Antibody variants against the RRM domain of modulo

The target was the RRM domain of the DNA-binding protein modulo from Drosophila melanogaster: RTVVVGLIGPNITKDDLKTFFEKVAPVEAVTISSNRLMPRAFVRLASVDDIPKALKLHSTELFSRFITVRRISQ

The starting antibody Fv, with its heavy (H:) and light (L:) chains each numbered sequentially, was: VH: QVQLVQSGAEVKKPGASVKVSCKASGYTSTIYFMNWVRQAPGQGLEWMGHIVFDDGVAYYDEKFQGRVTMTRDTSISTAYMELSRLRSDDTAVYYCARFPAYSNGGFDYWGQGTTVTVSS VL: DIQMTQSPSFLSASVGDRVTITCRASQSVYTNVAWYQQKPEKAPKRLIYKASNLQSGVPSRFSGSGSGTEFTLTISSLQPEDFATYYCQQSLGSVRTFGQGTKLEIK

Predicted complex (target, then binder):
């Protein structure tokens, strides 16, 4: 029930990501990788049934960057 | 100066496949979406899908699901679009178009187009 | 998917005319609209991004406006080289959709 979020900016916060993804589905947790130059985020949704909703945010804009969203097993 | 150069025209029979290439030059970053857009004779622009050049993950419009595959080779800065089980209504000019992740929106550079003709 | 509807589909005008082309989105796209010009047998060229920002190298007679669901491209004084087909395109959704096009011909 986790999606991988890429192409996010170095200064993005967990709260920014939670707010963004909660537009389409309840968010349980957000983890941002320790690589500050090219961070990736892991967004855990409340349900596996919410994965398709989160994937619709792929290539949409968050703080002037068009982000990627994919399944964690991909 | 970014340039997108596509492979040459193709003539195919119904049921065959076509693979179009799009080589980028003048741009070394992989932080963009390479898009494929087609235009049938006398018709408008139709978005087919894109590939994230950085990680190679593709997203397709549902109209083409199951028939289209988009790939890329970062070592030669080239994206590919393959369309299978061709029909006569797939006759079109196929364009690649760049969408940078840090862009103002829209496609900033387009390839010259590749004409694909499907006839018996 | 977000549908983009252009009007008119076909427009006949004279050099020097002021021309307005409209594009409507099936839902709000805020300002996430680009406009393209396409001449016969050529790839499209971006004129306007984010609804109203003029692409570098595009003549100032071109302008864009709008937000939400309604957008316009305006050519203030039509020149011979402006006869082409024009497309709007939304970039809010993950699926990028184009309007059906507006063919602008000389009268």
């Amino acid at each position: 029930r986790t999606v991988v979020v890429g192409l996010i900016g170095p200064n993005i916060t967990k709260d920014d990501l939670k707010t963004f993804f909660e537009k389409v589905a309840p968010v349980e947790a957000v983890t941002i990788s320790s690589n500050r130059l090219m961070p990736r985020a892991f967004v855990r949704l409340a349900s596996v049934d919410d994965i398709p909703k989160a994937l619709k945010l792929h290539s949409t804009e968050l703080f002037s960057r068009f982000i990627t969203v994919r399944r964690i097993s991909q | 100066q970014v340039q997108l150069v596509q492979s040459g025209a193709e003539v195919k029979k119904p049921g065959a496949s076509v693979k179009v290439s799009c080589k980028a030059s003048g741009y070394t970053s992989t932080i963009y979406f390479m898009n494929w857009v087609r235009q049938a004779p006398g018709q408008g622009l139709e978005w087919m899908g894109h590939i994230v050049f950085d990680d190679g993950v593709a997203y397709y419009d549902e109209k083409f699901q199951g028939r289209v595959t988009m790939t890329r080779d970062t070592s030669i800065s080239t994206a590919y679009m393959e369309l299978s089980r061709l029909r006569s209504d797939d006759t079109a000019v196929y364009y690649c178009a760049r969408f940078p992740a840090y862009s103002n929106g829209g496609f900033d550079y387009w390839g010259q187009g590749t004409t694909v003709t499907v006839s018996s | 998917d977000i549908q983009m509807t252009q009007s008119p589909s076909f427009l006949s005008a004279s050099v020097g005319d002021r021309v307005t082309i409209t594009c409507r989105a099936s839902q709000s796209v805020y300002t996430n609209v680009a406009w393209y010009q396409q001449k016969p047998e050529k790839a499209p060229k971006r004129l306007i991004y984010k609804a109203s920002n003029l692409q570098s190298g595009v003549p100032s007679r071109f302008s864009g406006s709008g937000s939400g669901t309604e957008f316009t491209l305006t050519i203030s004084s039509l020149q011979p080289e402006d006869f082409a087909t024009y497309y709007c395109q939304q970039s809010l959704g993950s699926v990028r959709t184009f309007g059906q096009g507006t063919k602008l011909e000389i009268k």

Every structure and outcome here came from computation, and none from measurement.

We begin with H:I31V/H:F33Y. Both original residues rested against target L7, and H:F33 also touched S59, F66 and T68. The design scored about level with the start, which remained our baseline, the best design so far. The valine touched target M38 instead of L7, while the tyrosine kept the ring's contacts and hydrogen-bonded to the backbone of F66 and I67. Extra hydrogen bonds may have gained little because polar groups must shed water to form them.

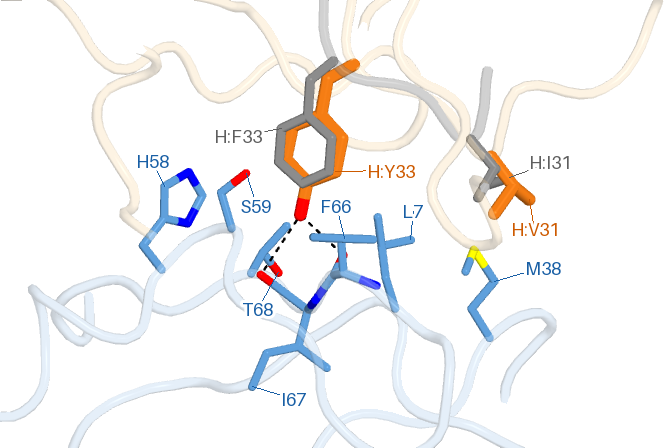
H:I31V/H:F33Y near target L7, M38, F66 and I67, with old side chains in gray, new ones in orange and target residues in blue. Here and below, any dashes link polar atoms that lie close in one sampled model; some don't hold up in repeat predictions, and the text doesn't count them.

Next, H:S103D replaced a CDR-H3 serine that only grazed target F66. The calculation disfavored the swap. No reliable binding geometry emerged, so we can only suspect that a carboxylate was unwelcome beside a nonpolar ring.

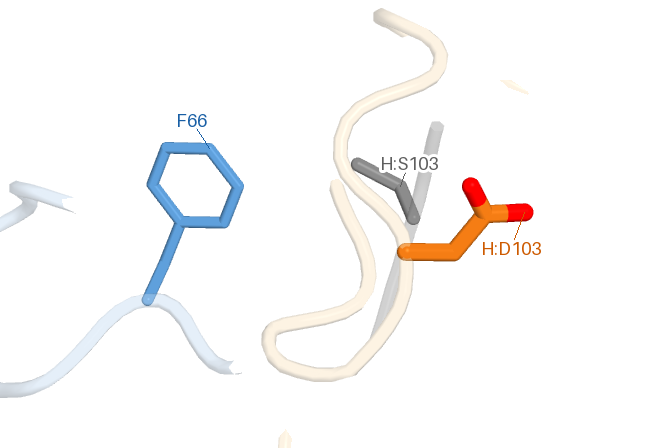
H:S103D beside target F66.

In CDR-H2, H:H50F replaced a histidine that hydrogen-bonded to target H58. This design scored below the baseline. The antibody could not be placed with confidence, perhaps because phenylalanine lacks the ring nitrogens needed for that bond.

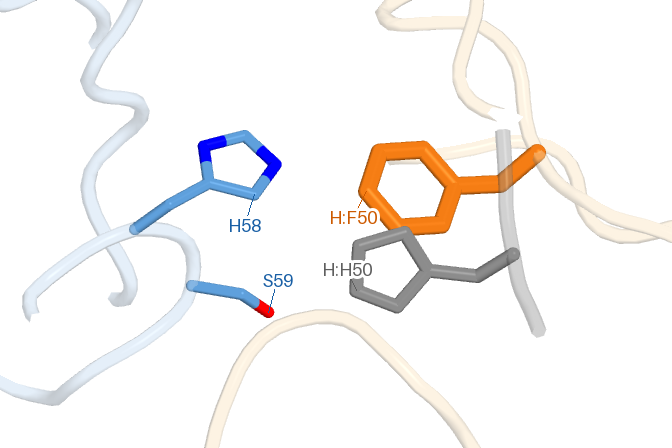
H:H50F with target H58 and S59.

H:H50E/H:A101V changed the same histidine along with a CDR-H3 alanine whose backbone hydrogen-bonded to that of target F66. The pair was predicted to destabilize the complex. There was no trustworthy structure to inspect, and either swap could have been responsible.

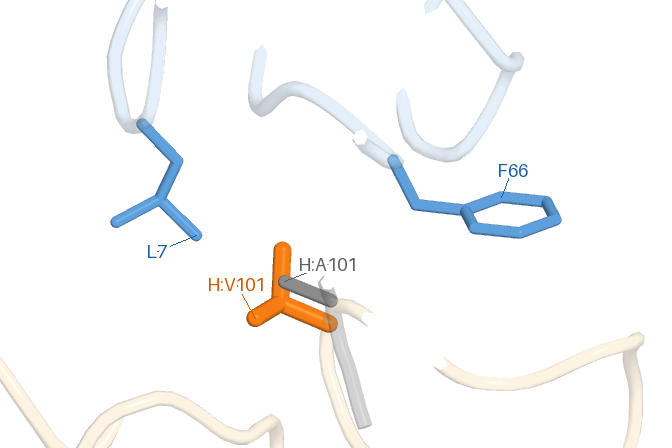
H:A101V near target L7 and F66.

H:I31E put an acid in CDR-H1, where isoleucine had leaned on target L7. It scored above the baseline and was carried forward. The glutamate still touched L7 and added a salt bridge to target R65, while H:D54 and H:A101 settled against L7 and H:S103 against F66. Glutamate probably suited this spot because its carbon stem could pack while its charged tip reached the arginine.

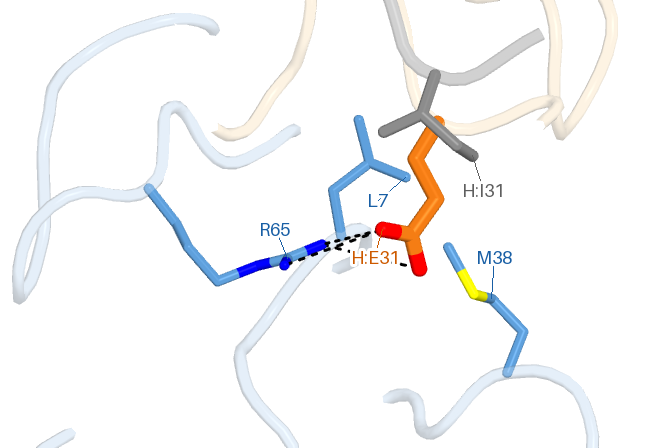
H:I31E among target L7, M38 and R65.

H:A101F enlarged the alanine, which now touched target L7 as well as pairing with the F66 backbone. The calculation strongly disfavored it. No dependable pose was found; a plausible reading is that such closely paired backbones left no room for a ring.

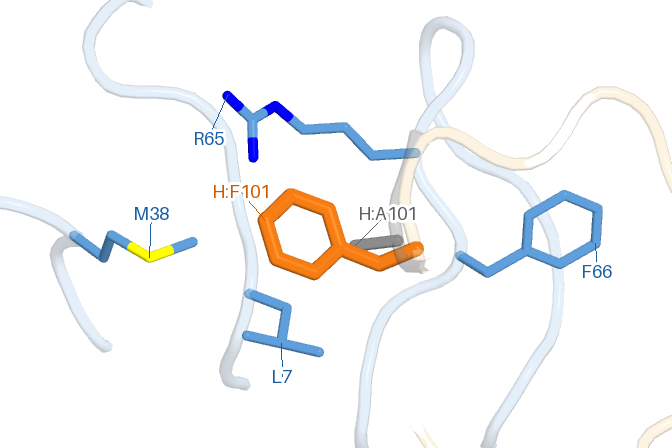
H:A101F with target L7, M38, R65 and F66.

Then came H:Y32R, at a CDR-H1 tyrosine with no consistent target contact. The design scored below the baseline. Arginine found no lasting partner either, and H:S103 lost its packing against target F66, suggesting an indirect effect on loop shape.

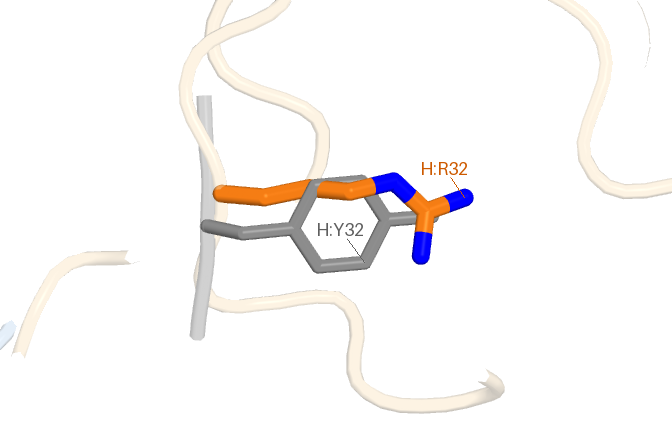
H:Y32R, with no target residue near enough to draw.

H:D54E/H:Y59W altered CDR-H2. The aspartate had touched target L7, and the tyrosine had lain against H58 and hydrogen-bonded to the V69 backbone. Together the swaps were predicted to stabilize the complex, and both entered the baseline. The glutamate reached target M38 as well as L7. The tryptophan gave up the backbone bond, formed one to H58, and spread over target L55, H58, V69, R70 and Q74, while H:V57 also met Q74. Broader packing probably helped, though neither swap was tested alone.

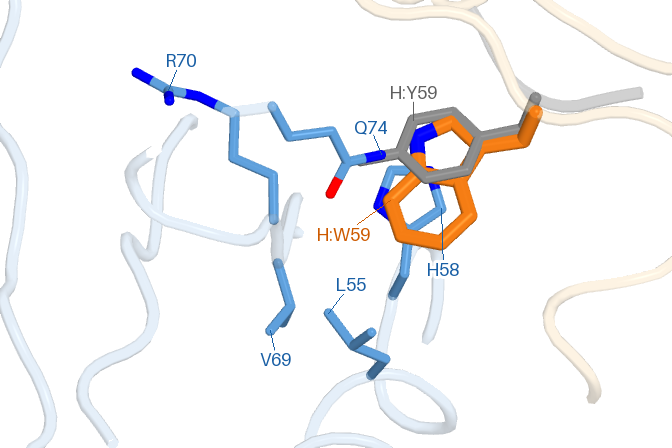
H:Y59W with target L55, H58, V69, R70 and Q74.

In the same loop, H:V52L added a carbon to the valine nestled against target T68. It scored far below the baseline. The model gave no convincing placement, possibly because the longer, differently branched leucine did not fit a tight space.

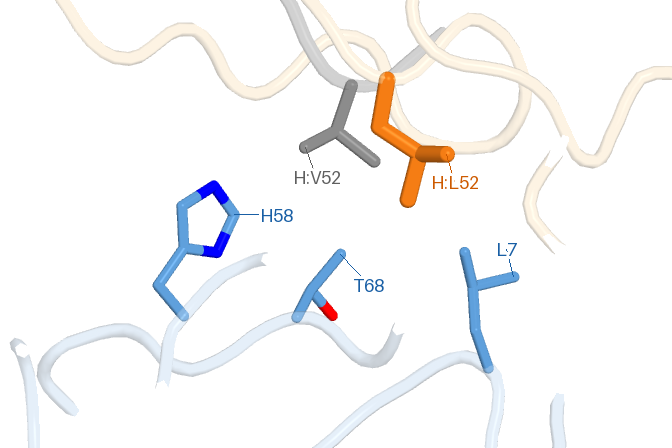
H:V52L near target L7, H58 and T68.

H:Y102T/L:R96K involved the third CDR of each chain. In this baseline the tyrosine merely brushed target S64, and the arginine hydrogen-bonded to the S59 backbone. The calculation favored the pair, making it the new baseline. Threonine skimmed target S64 and R65, lysine preserved the S59 bond, and L:S94 lost its own bond to S59. These contacts did not explain the gain.

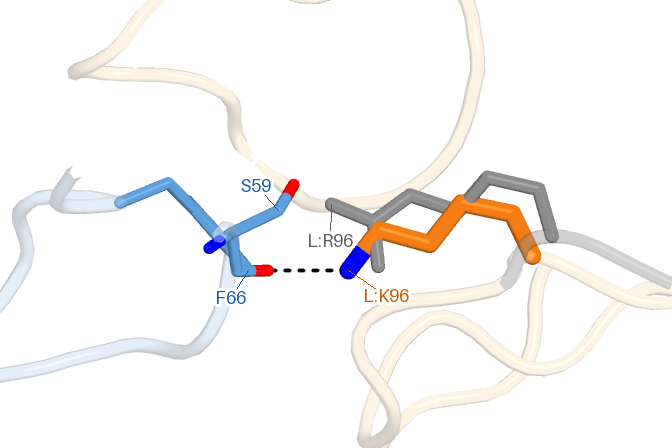
L:R96K beside target S59 and F66.

H:H50N/L:S94T exchanged the histidine bonded to target H58 and a CDR-L3 serine lying loosely beside K56, H58, S59 and T60. The prediction was a large destabilization. Although threonine bonded to the backbone of target K56 and H58, asparagine hardly reached H58, and H:W59 lost its hydrogen bond there too. Every design replacing H:H50 had fared worse, suggesting that histidine's reach and polarity both mattered.

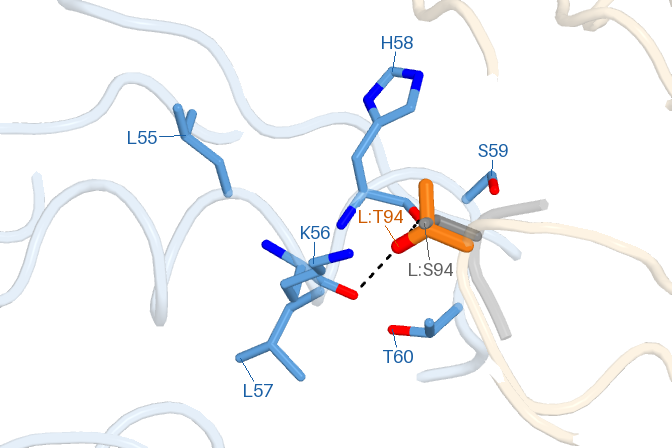
L:S94T alongside target L55 through T60.

H:E31F/H:A101S changed the glutamate bridging to target R65 and the alanine paired with F66, both of which touched L7. This combination scored below the baseline. Serine kept the alanine's contacts, while phenylalanine lay against target L7 and M38. The missing salt bridge was the likeliest cost, although the serine may have contributed.

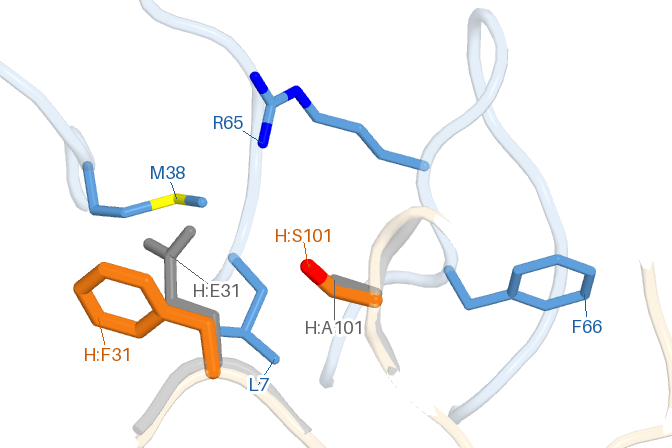
H:E31F/H:A101S with target L7, M38, R65 and F66.

H:E31W/H:A101L replaced those same partners of target L7, R65 and F66. The calculation heavily disfavored this design. No credible arrangement was obtained, but a lost charge combined with crowding at H:101 would fit the earlier results.

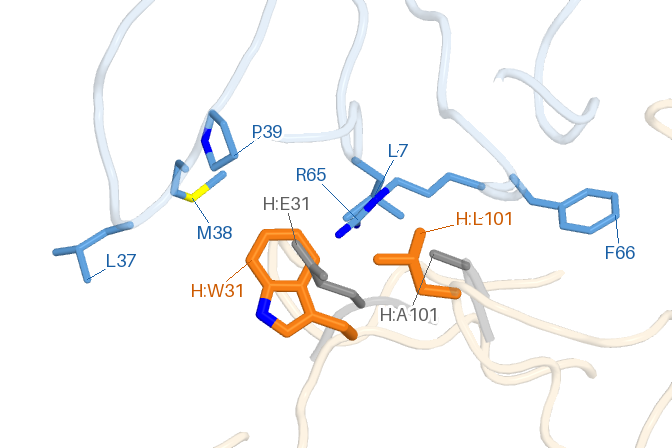
H:E31W/H:A101L among target L7, M38, R65 and F66.

L:S94N changed only the serine that lightly touched target K56, H58, S59 and T60. The calculation was essentially indifferent, so the baseline stood. Asparagine rested against K56, a contact that apparently added little.

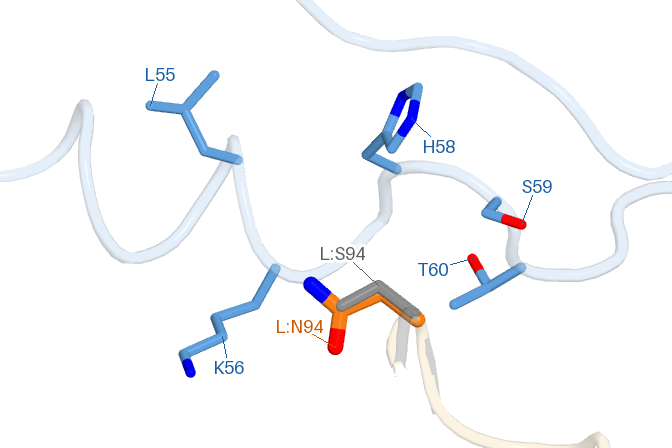
L:S94N near target K56, H58, S59 and T60.

H:F33M/L:L92M replaced the ring spanning target L7, S59, F66 and T68, plus a CDR-L3 leucine that just reached T60. It was predicted to destabilize the complex greatly. Of the ring's partners, H:M33 retained only S59, while L:M92 stayed peripheral. H:E54 also lost its packing with target L7, and H:S103 with F66. Losing the broad aromatic face probably mattered most, though that swap was not isolated.

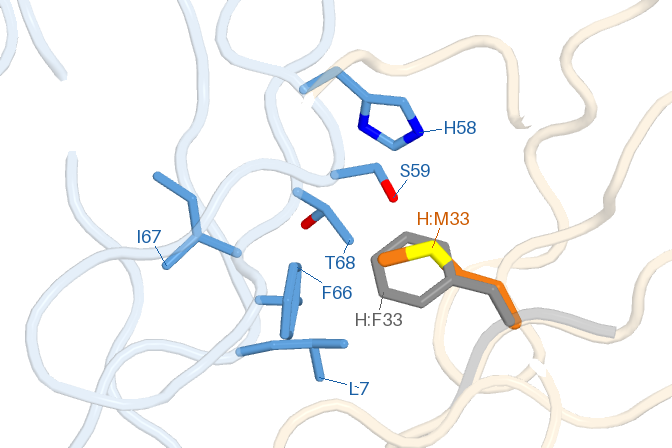
H:F33M with target L7, S59, F66 and T68.

H:Y32G removed a side chain that by now faintly touched target L7. The design scored far below the baseline. Glycine kept that marginal contact and others appeared elsewhere, so the interface offered no explanation. Since arginine had also lost ground here, the tyrosine may have supported the loop's conformation.

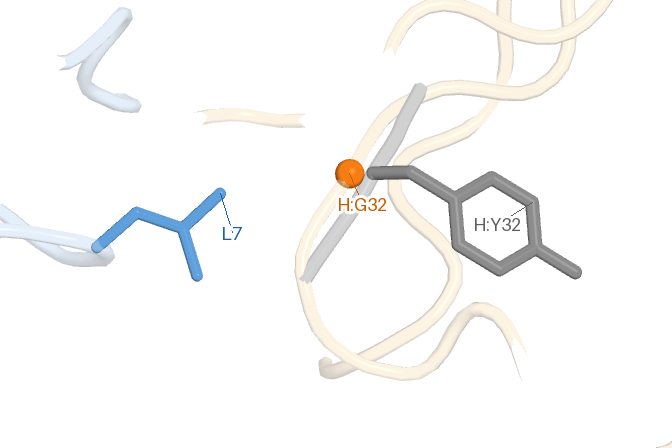
H:Y32G beside target L7.

H:V52S/H:A101V altered the valine against target T68 and the alanine contacting L7 and F66. The pair was strongly disfavored by the calculation. Serine scarcely reached T68, whereas the new valine kept the F66 backbone bond and touched L7 and R65. H:D55 gained a hydrogen bond to target T68, but salt bridges from H:E54 to target R40 and from H:D55 to R70 disappeared. CDR-H2 may have shifted around the smaller serine, though either swap could have contributed.

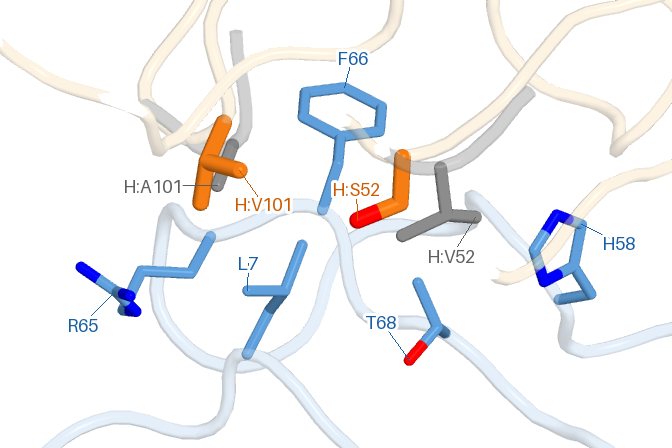
H:V52S/H:A101V with target L7, R65, F66 and T68.

The best design overall was therefore H:I31E/H:D54E/H:Y59W/H:Y102T/L:R96K. It scored far above the start, with an interface predicted at moderate confidence. Its sequence was: VH: QVQLVQSGAEVKKPGASVKVSCKASGYTSTEYFMNWVRQAPGQGLEWMGHIVFEDGVAWYDEKFQGRVTMTRDTSISTAYMELSRLRSDDTAVYYCARFPATSNGGFDYWGQGTTVTVSS VL: DIQMTQSPSFLSASVGDRVTITCRASQSVYTNVAWYQQKPEKAPKRLIYKASNLQSGVPSRFSGSGSGTEFTLTISSLQPEDFATYYCQQSLGSVKTFGQGTKLEIK

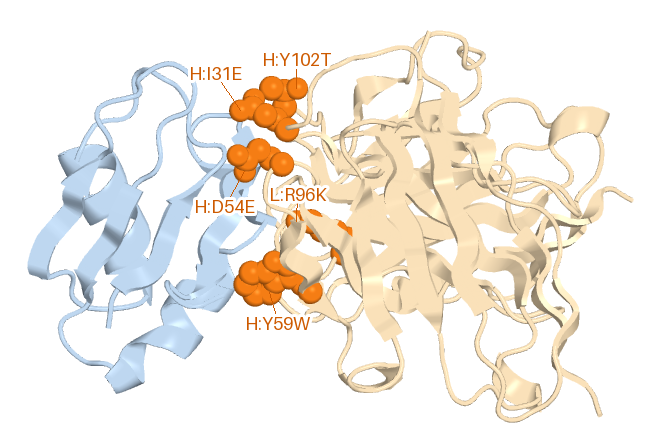
The final complex, with the target in pale blue, the binder in pale orange and side chains that differ from the start as orange spheres.

So what did this target want from a binder? Around target L7, F66 and T68, the predictions favored closely fitted nonpolar packing: an aromatic ring at H:33, valine at H:52, and a small alanine at H:101 pairing backbones with F66. H:F99, which was never varied, also lay against F66. Around target H58, they favored histidine at H:50 and a broad tryptophan at H:59, the latter tested only together with glutamate at H:54.

The favored design also matched the target's charges, with acids at H:31, H:54 and H:55 facing target R65, R40 and R70 respectively, and L:K50 facing E61. A basic side chain at L:96 donated a hydrogen bond to the target's S59 backbone.

The predictions argued against bulk at H:101, an acid at H:103, a longer or smaller polar residue at H:52, and giving up H:H50 or the ring at H:33. They also favored keeping H:Y32, even though it hardly touched the target.